# Minibinder side chains at a charged site on an Imm-5-like protein

This site on an Imm-5-like domain-containing protein from Bacillota mixes lysines, arginines and histidines with leucines, isoleucines and aromatic rings. A binder has to cover the greasy parts while compensating the polar groups for the water they lose. All structures and binding outcomes here were computational predictions, not assay results.

Target sequence: MDWIEETKLKLKKKNKILFSDRSILLTDLAEALAGENRRVLILWAFDLAQQTAGVLEERYPFDTRPMRALEVCGLWAQGKVKMPEARRAILDCHRAAKVRDSEEDIALYHAVGQACSVVHTGRHAIGFPIYELTALVRGYGIEACREPVEKRVEEYWEKLRFWSTHEEQAPLQWAEFLR

Starting minibinder, 67 residues: MTAAEEAERRYRRAVEAGEFLFDILDRLLGELPVSAEEMRAIIRRSDDPNPGRSADYVDDYVAFADY

This is the structural model for those sequences.
């Protein structure tokens, strides 16, 4: 079965989100992420989400909420800020989506917020691909999205393999709850 | 009809529509007097593709209820 046909069904239903943990493209990645340690998941999610927040910053230069969420949550992962401050930054990122008209950009805001939530709960890691791939389909359109989506999935795997074997190269000193 | 029953009905419709989880929670917990525990239970009984992960996200969301 082709993931494009799966995605077309969700588009026909007018679903906002076009993927899930059960999607053809994501089921193996979801299983791999579920078996991975939380520190690798944080590094992986933040590495990917920095690119996403960069796209939003380019489009909306005065909206610092996506980059701020990553910054604050990076400090949270290091024990330098407390959970309520970090969660507020995550909430602000998600709520920033409400002021946007672009279905692509809305999904990108939620993707960044989901990635930041990985600091608290590793199971949220798959949520970033679910939302970011939704954004790619919206941005390219269903007829042109195959190559960019499949390339991004390959990048998810490449970065996961990298961080799984290079965790000690991270520039972070971990908070106690993450050790 | 209780708030929990109404929240459950609305959650099921939102999941079927494929809405972003944050948007669902922000709306339901903002509009209905439903506790985090009730919301997690509703999610676990639903057709959500990953009820455990979605229920865990309630805890992330609720932290802001105290500001």
């Amino acid at each position: 079965m082709d993931w494009i046909e799966e995605t077309k069904l969700k588009l026909k239903k007018k679903n906002k989100i076009l993927f899930s943990d059960r999607s053809i493209l994501l089921t193996d990645l979801a299983e791999a992420l579920a078996g991975e340690n939380r520190r690798v998941l944080i590094l992986w999610a933040f590495d990917l989400a920095q690119q996403t927040a960069g796209v939003l910053e380019e489009r909306y230069p005065f909206d610092t909420r996506p980059m701020r969420a990553l910054e604050v949550c990076g400090l949270w992962a290091q024990g330098k800020v407390k959970m309520p401050e970090a969660r507020r930054a995550i909430l602000d990122c998600h709520r920033a989506a409400k002021v946007r008209d672009s279905e692509e950009d809305i999904a990108l805001y939620h993707a960044v917020g989901q990635a930041c939530s990985v600091v608290h709960t590793g199971r949220h890691a798959i949520g970033f691909p679910i939302y970011e791939l939704t954004a790619l389909v919206r941005g390219y359109g269903i007829e042109a999205c195959r190559e960019p989506v499949e390339k991004r999935v390959e990048e998810y795997w490449e970065k996961l393999r990298f961080w799984s074997t290079h965790e000690e190269q991270a520039p972070l000193q971990w908070a106690e709850f993450l050790r | 009809m209780t708030a929990a029953e109404e929240a459950e009905r609305r959650y099921r419709r939102a999941v079927e529509a494929g809405e972003f989880l944050f948007d669902i929670l922000d709306r339901l917990l903002g509009e209905l007097p439903v506790s985090a525990e009730e919301m997690r239970a509703i999610i676990r009984r639903s057709d959500d593709p990953n009820p455990g992960r979605s229920a865990d996200y309630v805890d992330d969301y609720v932290a802001f209820a105290d500001y």

Each candidate was made from, and compared with, the current lead, initially the starting design. Swaps always refer to binder residues.

## Phe22Ser

Phe22, in the binder's second helix, lay against target Leu91, His94, Arg95 and His110. The predicted effect of Phe22Ser on affinity was strongly detrimental. No reliable pose emerged, and the swap was dropped. In this background, the binder may have depended on the surface covered by the ring.

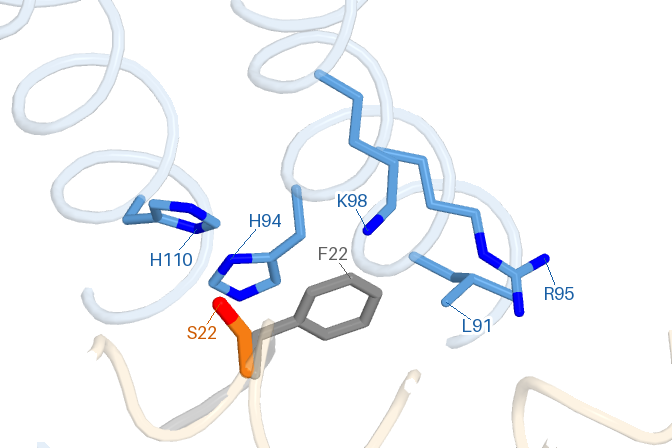
Phe22Ser overlaid on the earlier pose, with the old side chain gray, the new one orange, and target Leu91, His94, Arg95 and His110 blue. Only one of the repeated predictions is pictured each time, with dashes for its possible hydrogen bonds; the description keeps to bonds found in a majority of the models.

## Arg53Lys

Arg53, in the fourth helix, rested on target Arg123, His124 and Ile126. With Arg53Lys, predicted binding moved sharply downward. The model could not place the binder with confidence, and arginine stayed. Lysine kept the charge, suggesting that the broad, flat guanidinium group was what mattered.

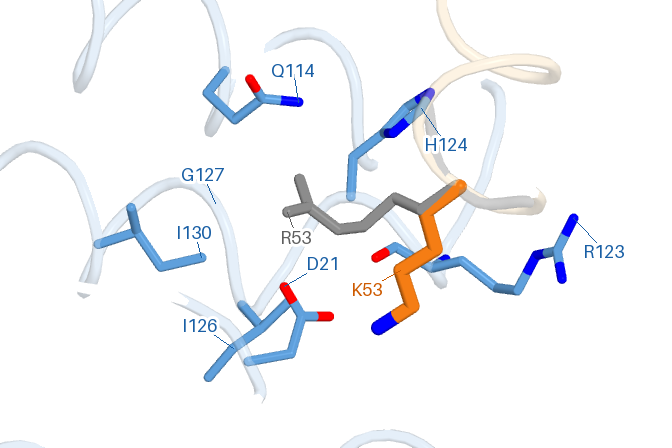
Arg53Lys overlaid on the earlier pose, near target Arg123, His124 and Ile126.

## Asp60Leu

Asp60, also in the fourth helix, formed a salt bridge with target Arg87 and hydrogen bonds with His120 and His124. The Asp60Leu variant was predicted to bind more strongly and became the current lead.

Leucine packed against Arg87 and His120, while binder Tyr57 gained a hydrogen bond to the target's Gly113 backbone and contact with Ser117. Binder Asp23 lost its bond to target His110. Covering the nonpolar parts of arginine and histidine may have paid better than stripping water from a carboxylate.

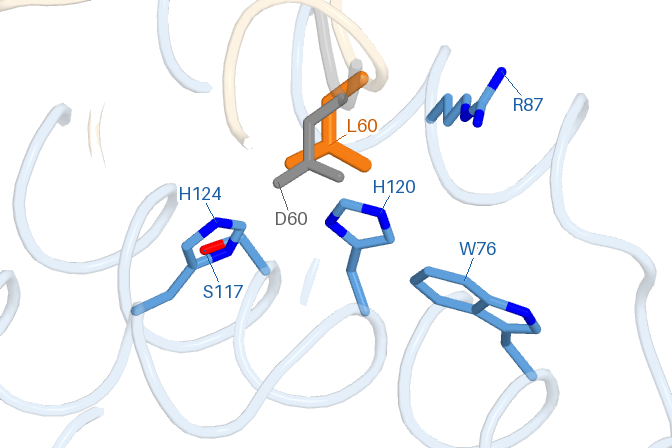
Asp60Leu with target Arg87, His120 and His124.

## Ala17Gln and Glu19Asp

Ala17, ending the first helix, made a backbone hydrogen bond with target Lys16, while Glu19 in the following loop only grazed Lys16 and Ile17. With Ala17Gln and Glu19Asp, the modelled association improved, and both were carried forward.

Gln17 kept the Lys16 bond and, like binder Glu16, gained a backbone bond to target Asn15. Asp19 remained peripheral. The backbone may have sat better along this target loop, but neither swap could be credited separately.

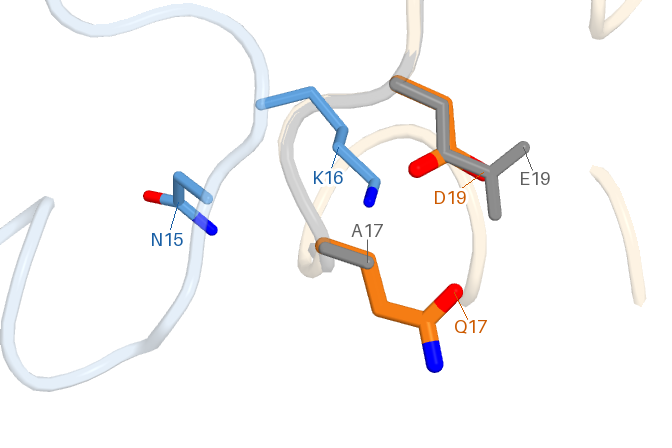
Ala17Gln and Glu19Asp beside target Asn15 and Lys16.

## Phe20Ile

Phe20, in the same binder loop, nestled among target Lys16, Ile17, Ile106, Ala107, His110 and Tyr131. For Phe20Ile, expected binding was far weaker than the current lead's. No trustworthy pose was found, and phenylalanine stayed. Isoleucine, though hydrophobic, was probably too short and branched to fill a pocket suited to a flat ring.

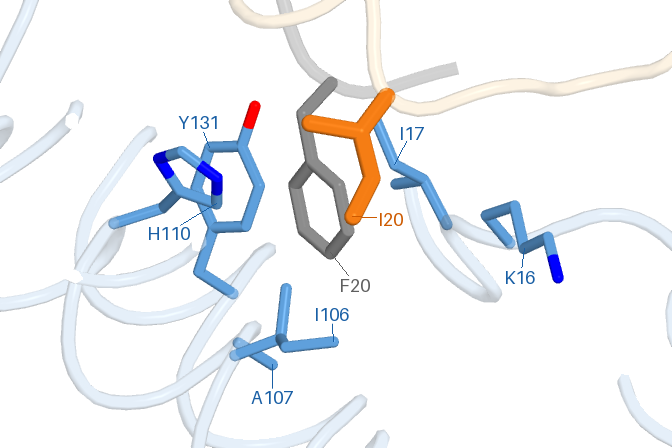
Phe20Ile with target Ile17, Ile106, His110 and Tyr131.

## Asp26Gln

Asp26, in the second helix, formed a salt bridge with target Lys98. The model suggested that Asp26Gln greatly hindered recognition, and it was discarded. The binder adopted a different pose, with Gln26 hydrogen-bonded to target Asp21 and touching Ile130. The negative charge had probably helped hold this helix by the target's basic residues.

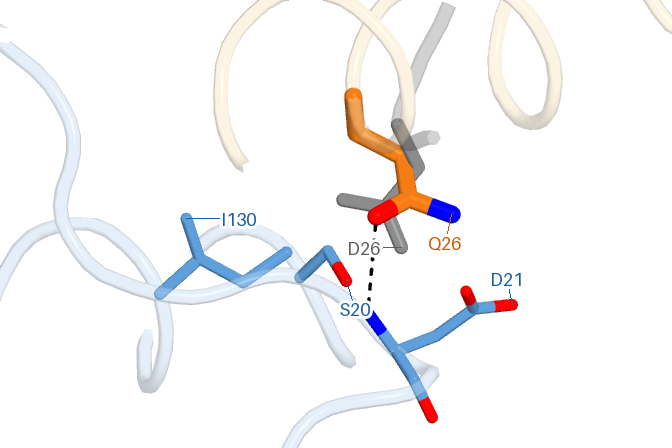
Asp26Gln with the old binder overlaid on the new pose, near target Ser20, Asp21 and Ile130.

## Arg53Lys in the Gln17, Asp19, Leu60 background

In the current lead, Arg53 lay against target Arg123 and His124. The computed effect of Arg53Lys on affinity was detrimental, though less so than before, and arginine was retained. Lysine touched His124 and Ile126 but no longer Arg123, again consistent with a preference for guanidinium, which can stack against another arginine.

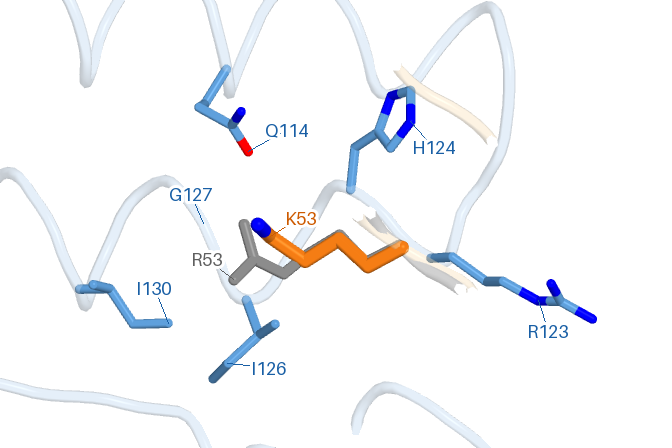
Arg53Lys with target Arg123, His124 and Ile126.

## Asn50Asp

Asn50, in the loop before the fourth helix, hydrogen-bonded to and packed against target Asp21. Asn50Asp sent predicted binding steeply downward and was set aside.

Asp50 gained a salt bridge with target Arg123 but sat close to the like charge of Asp21, and binder residues 16 and 17 lost backbone bonds to the target. Replacing a hydrogen-bond donor with a repelling carboxylate likely cost more than the bridge returned.

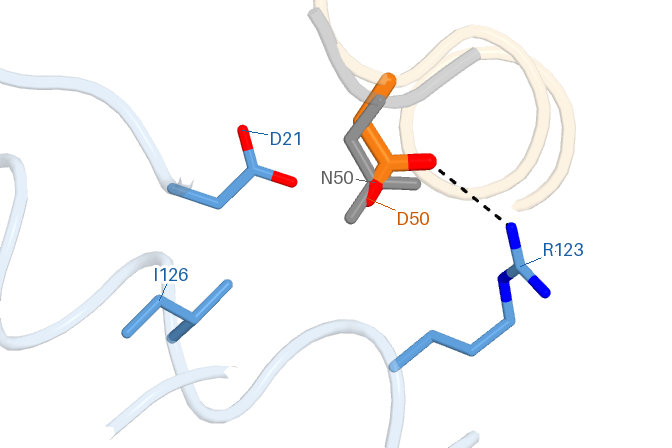
Asn50Asp with target Asp21, Arg123 and Ile126.

## Phe22Asn

Phe22 still covered target Leu91, His94, Arg95 and His110. The Phe22Asn variant seemed, in the model, to bind about as strongly as the current lead, which was kept. Asparagine touched target His94 and hydrogen-bonded to it and Gln114, while binder Asp23 regained its bond to His110. Polar contacts apparently offset the lost ring in this background.

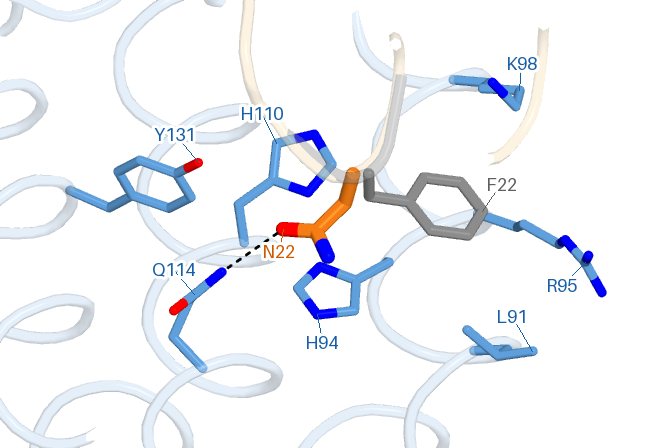
Phe22Asn with target Leu91, His94, His110 and Gln114.

## Phe64Tyr

Phe64, in the binder's C-terminal tail, rested on target Pro84. With Phe64Tyr, the predicted association held steady, and the current lead stood. Tyrosine lay against target Leu91 and Arg95 and hydrogen-bonded to Asp92 and Arg95. Binder Gln17 and Leu60 lost backbone bonds to the target, so gains and losses may have cancelled.

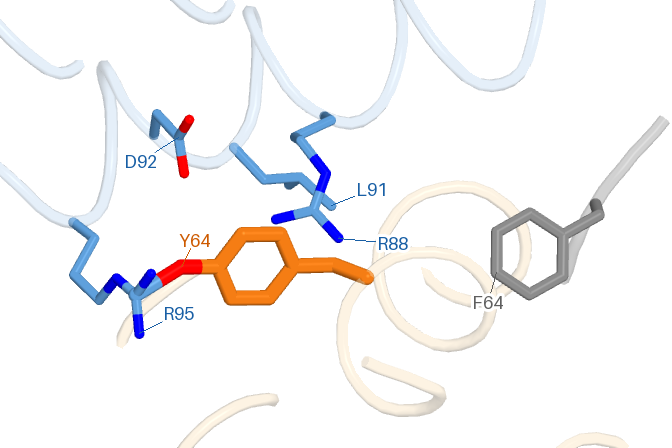
Phe64Tyr with the old binder overlaid on the new pose, near target Leu91, Asp92 and Arg95.

## Phe22Ser in the Gln17, Asp19, Leu60 background

The ring against target Leu91, His94, Arg95 and His110 was again replaced by serine. For this Phe22Ser variant, expected binding was stronger, and it became the current lead.

Serine hydrogen-bonded to target His94 and His110, and binder Arg53 gained a salt bridge with target Asp21. The same swap had been very damaging in the starting design's prediction. The intervening swaps may have secured the pose enough to make the ring dispensable, letting a small hydroxyl pair with the histidines, although the contacts did not establish this.

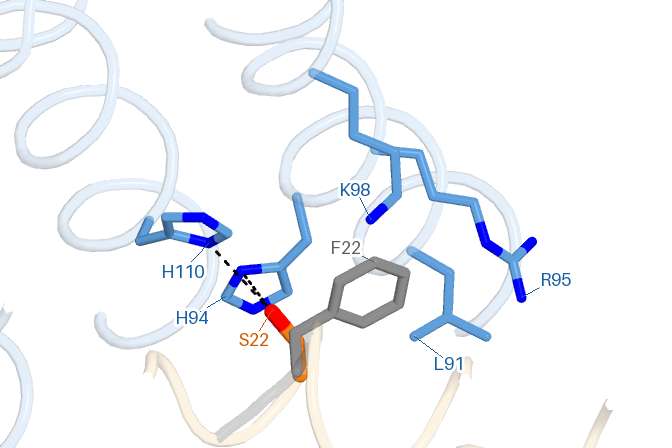
Phe22Ser with target Leu91, His94, Arg95 and His110.

## Gln17Thr

Gln17 shared a backbone hydrogen bond with target Lys16. The model suggested that Gln17Thr severely hindered recognition. It gave no dependable pose and was dropped. Threonine branches next to the backbone and is less comfortable in helices than alanine or glutamine, so it may have distorted this helix end.

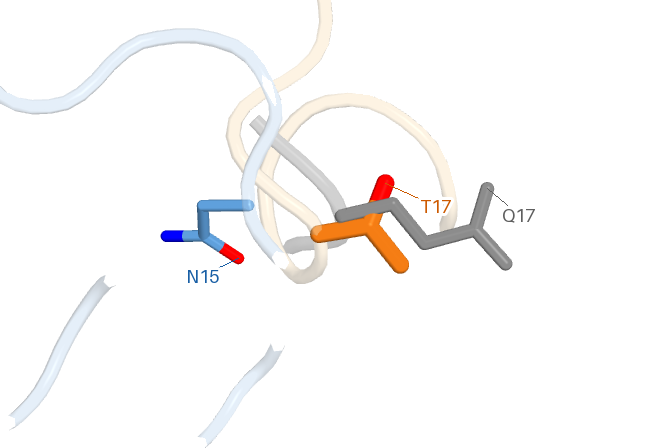
Gln17Thr overlaid on the earlier pose, beside target Asn15.

## Ala63Trp

Ala63, in the tail, only brushed target Arg87. No effect on affinity was expected from Ala63Trp, and alanine stayed. Tryptophan merely skimmed target Met83, while binder Leu60 lost its packing against Arg87. The large ring apparently found no pocket to fill.

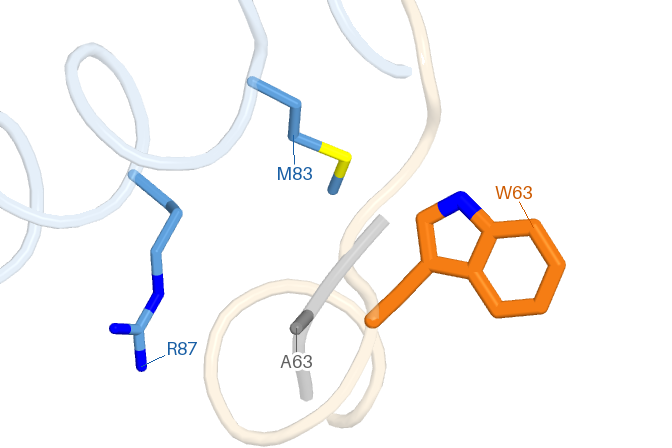
Ala63Trp with target Met83 and Arg87.

## Val62Phe

Val62, just past the fourth helix, hydrogen-bonded to target Arg87 through its backbone. With Val62Phe, predicted binding fell sharply. The pose could not be assigned confidently, and valine stayed. The ring may have crowded the tail, though a backbone contact alone did not explain the result.

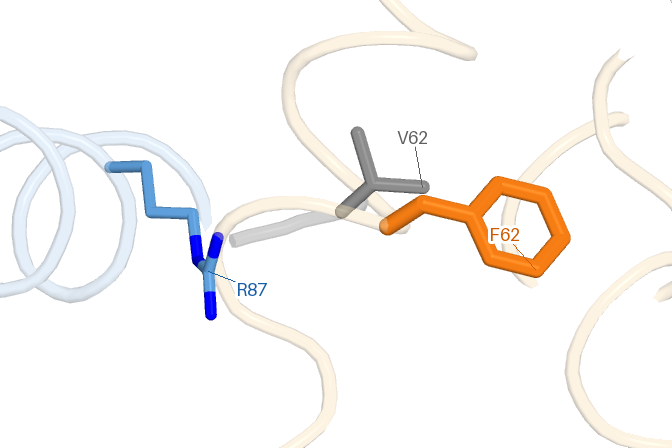
Val62Phe overlaid on the earlier pose, beside target Arg87.

## Gly18Glu and Ala63Ser

Gly18, in the first loop, paired its backbone with those of target Lys16 and Ile17, while Ala63 scarcely reached target Arg87. The variant with Gly18Glu and Ala63Ser was predicted to bind far less strongly. It had no credible pose, and neither swap was kept.

Glycine can fit tight spaces and adopt backbone angles that glutamate disfavors, and position 63 had tolerated tryptophan. Gly18Glu was therefore the likelier cause, but it was never tested alone.

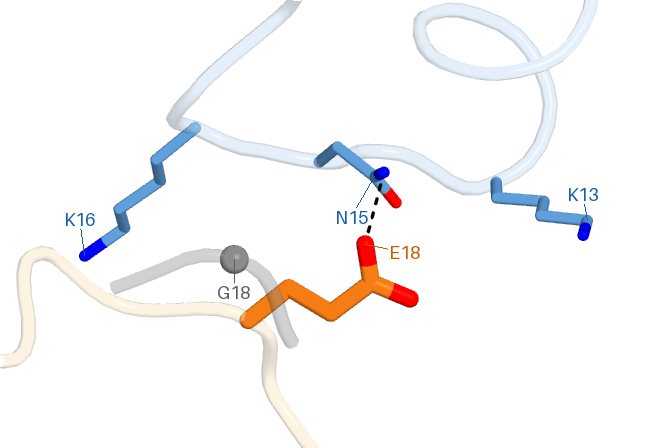
Gly18Glu near target Lys13, Asn15 and Lys16.

## The final design and what the target wants

The best design overall carried Ala17Gln, Glu19Asp, Phe22Ser and Asp60Leu. It had a confidently modelled interface and was predicted to bind far better than the starting design.

Final sequence: MTAAEEAERRYRRAVEQGDFLSDILDRLLGELPVSAEEMRAIIRRSDDPNPGRSADYVDLYVAFADY

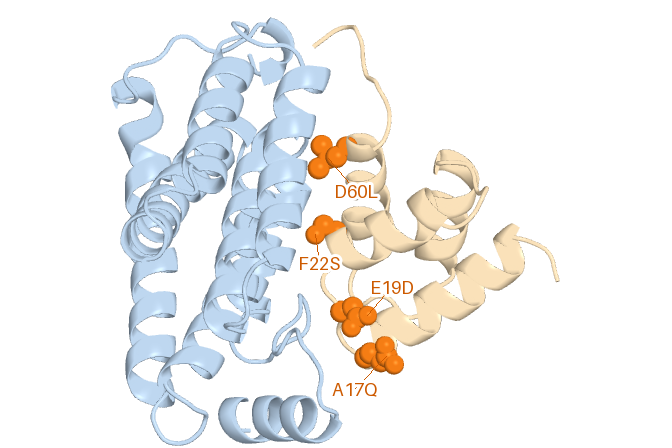
The final complex, with the target pale blue, the binder pale orange, and side chains that differ from the start as orange spheres.

The predictions favored an aromatic ring at binder position 20, filling the pocket by target Ile17, Ile106 and Tyr131. Next to it, Gln17 and Gly18 paired with the target's backbone. Position 22 favored a small hydroxyl between target His94 and His110, but only once the other retained swaps were present. Position 26 favored an acid facing target Arg95 or Lys98.

Further along the binder, the predictions favored a neutral donor at 50 for target Asp21, arginine at 53 against target Arg123 and His124, and leucine at 60 against target Arg87 and Ile90. Tyr57, never varied, bonded to target His94 and Gly113.

The changes to avoid, by these predictions, were threonine at 17, isoleucine at 20, loss of charge at 26, an acid at 50, lysine at 53, phenylalanine at 62 and probably a side chain at 18. Larger rings at 63 and 64 offered no predicted gain.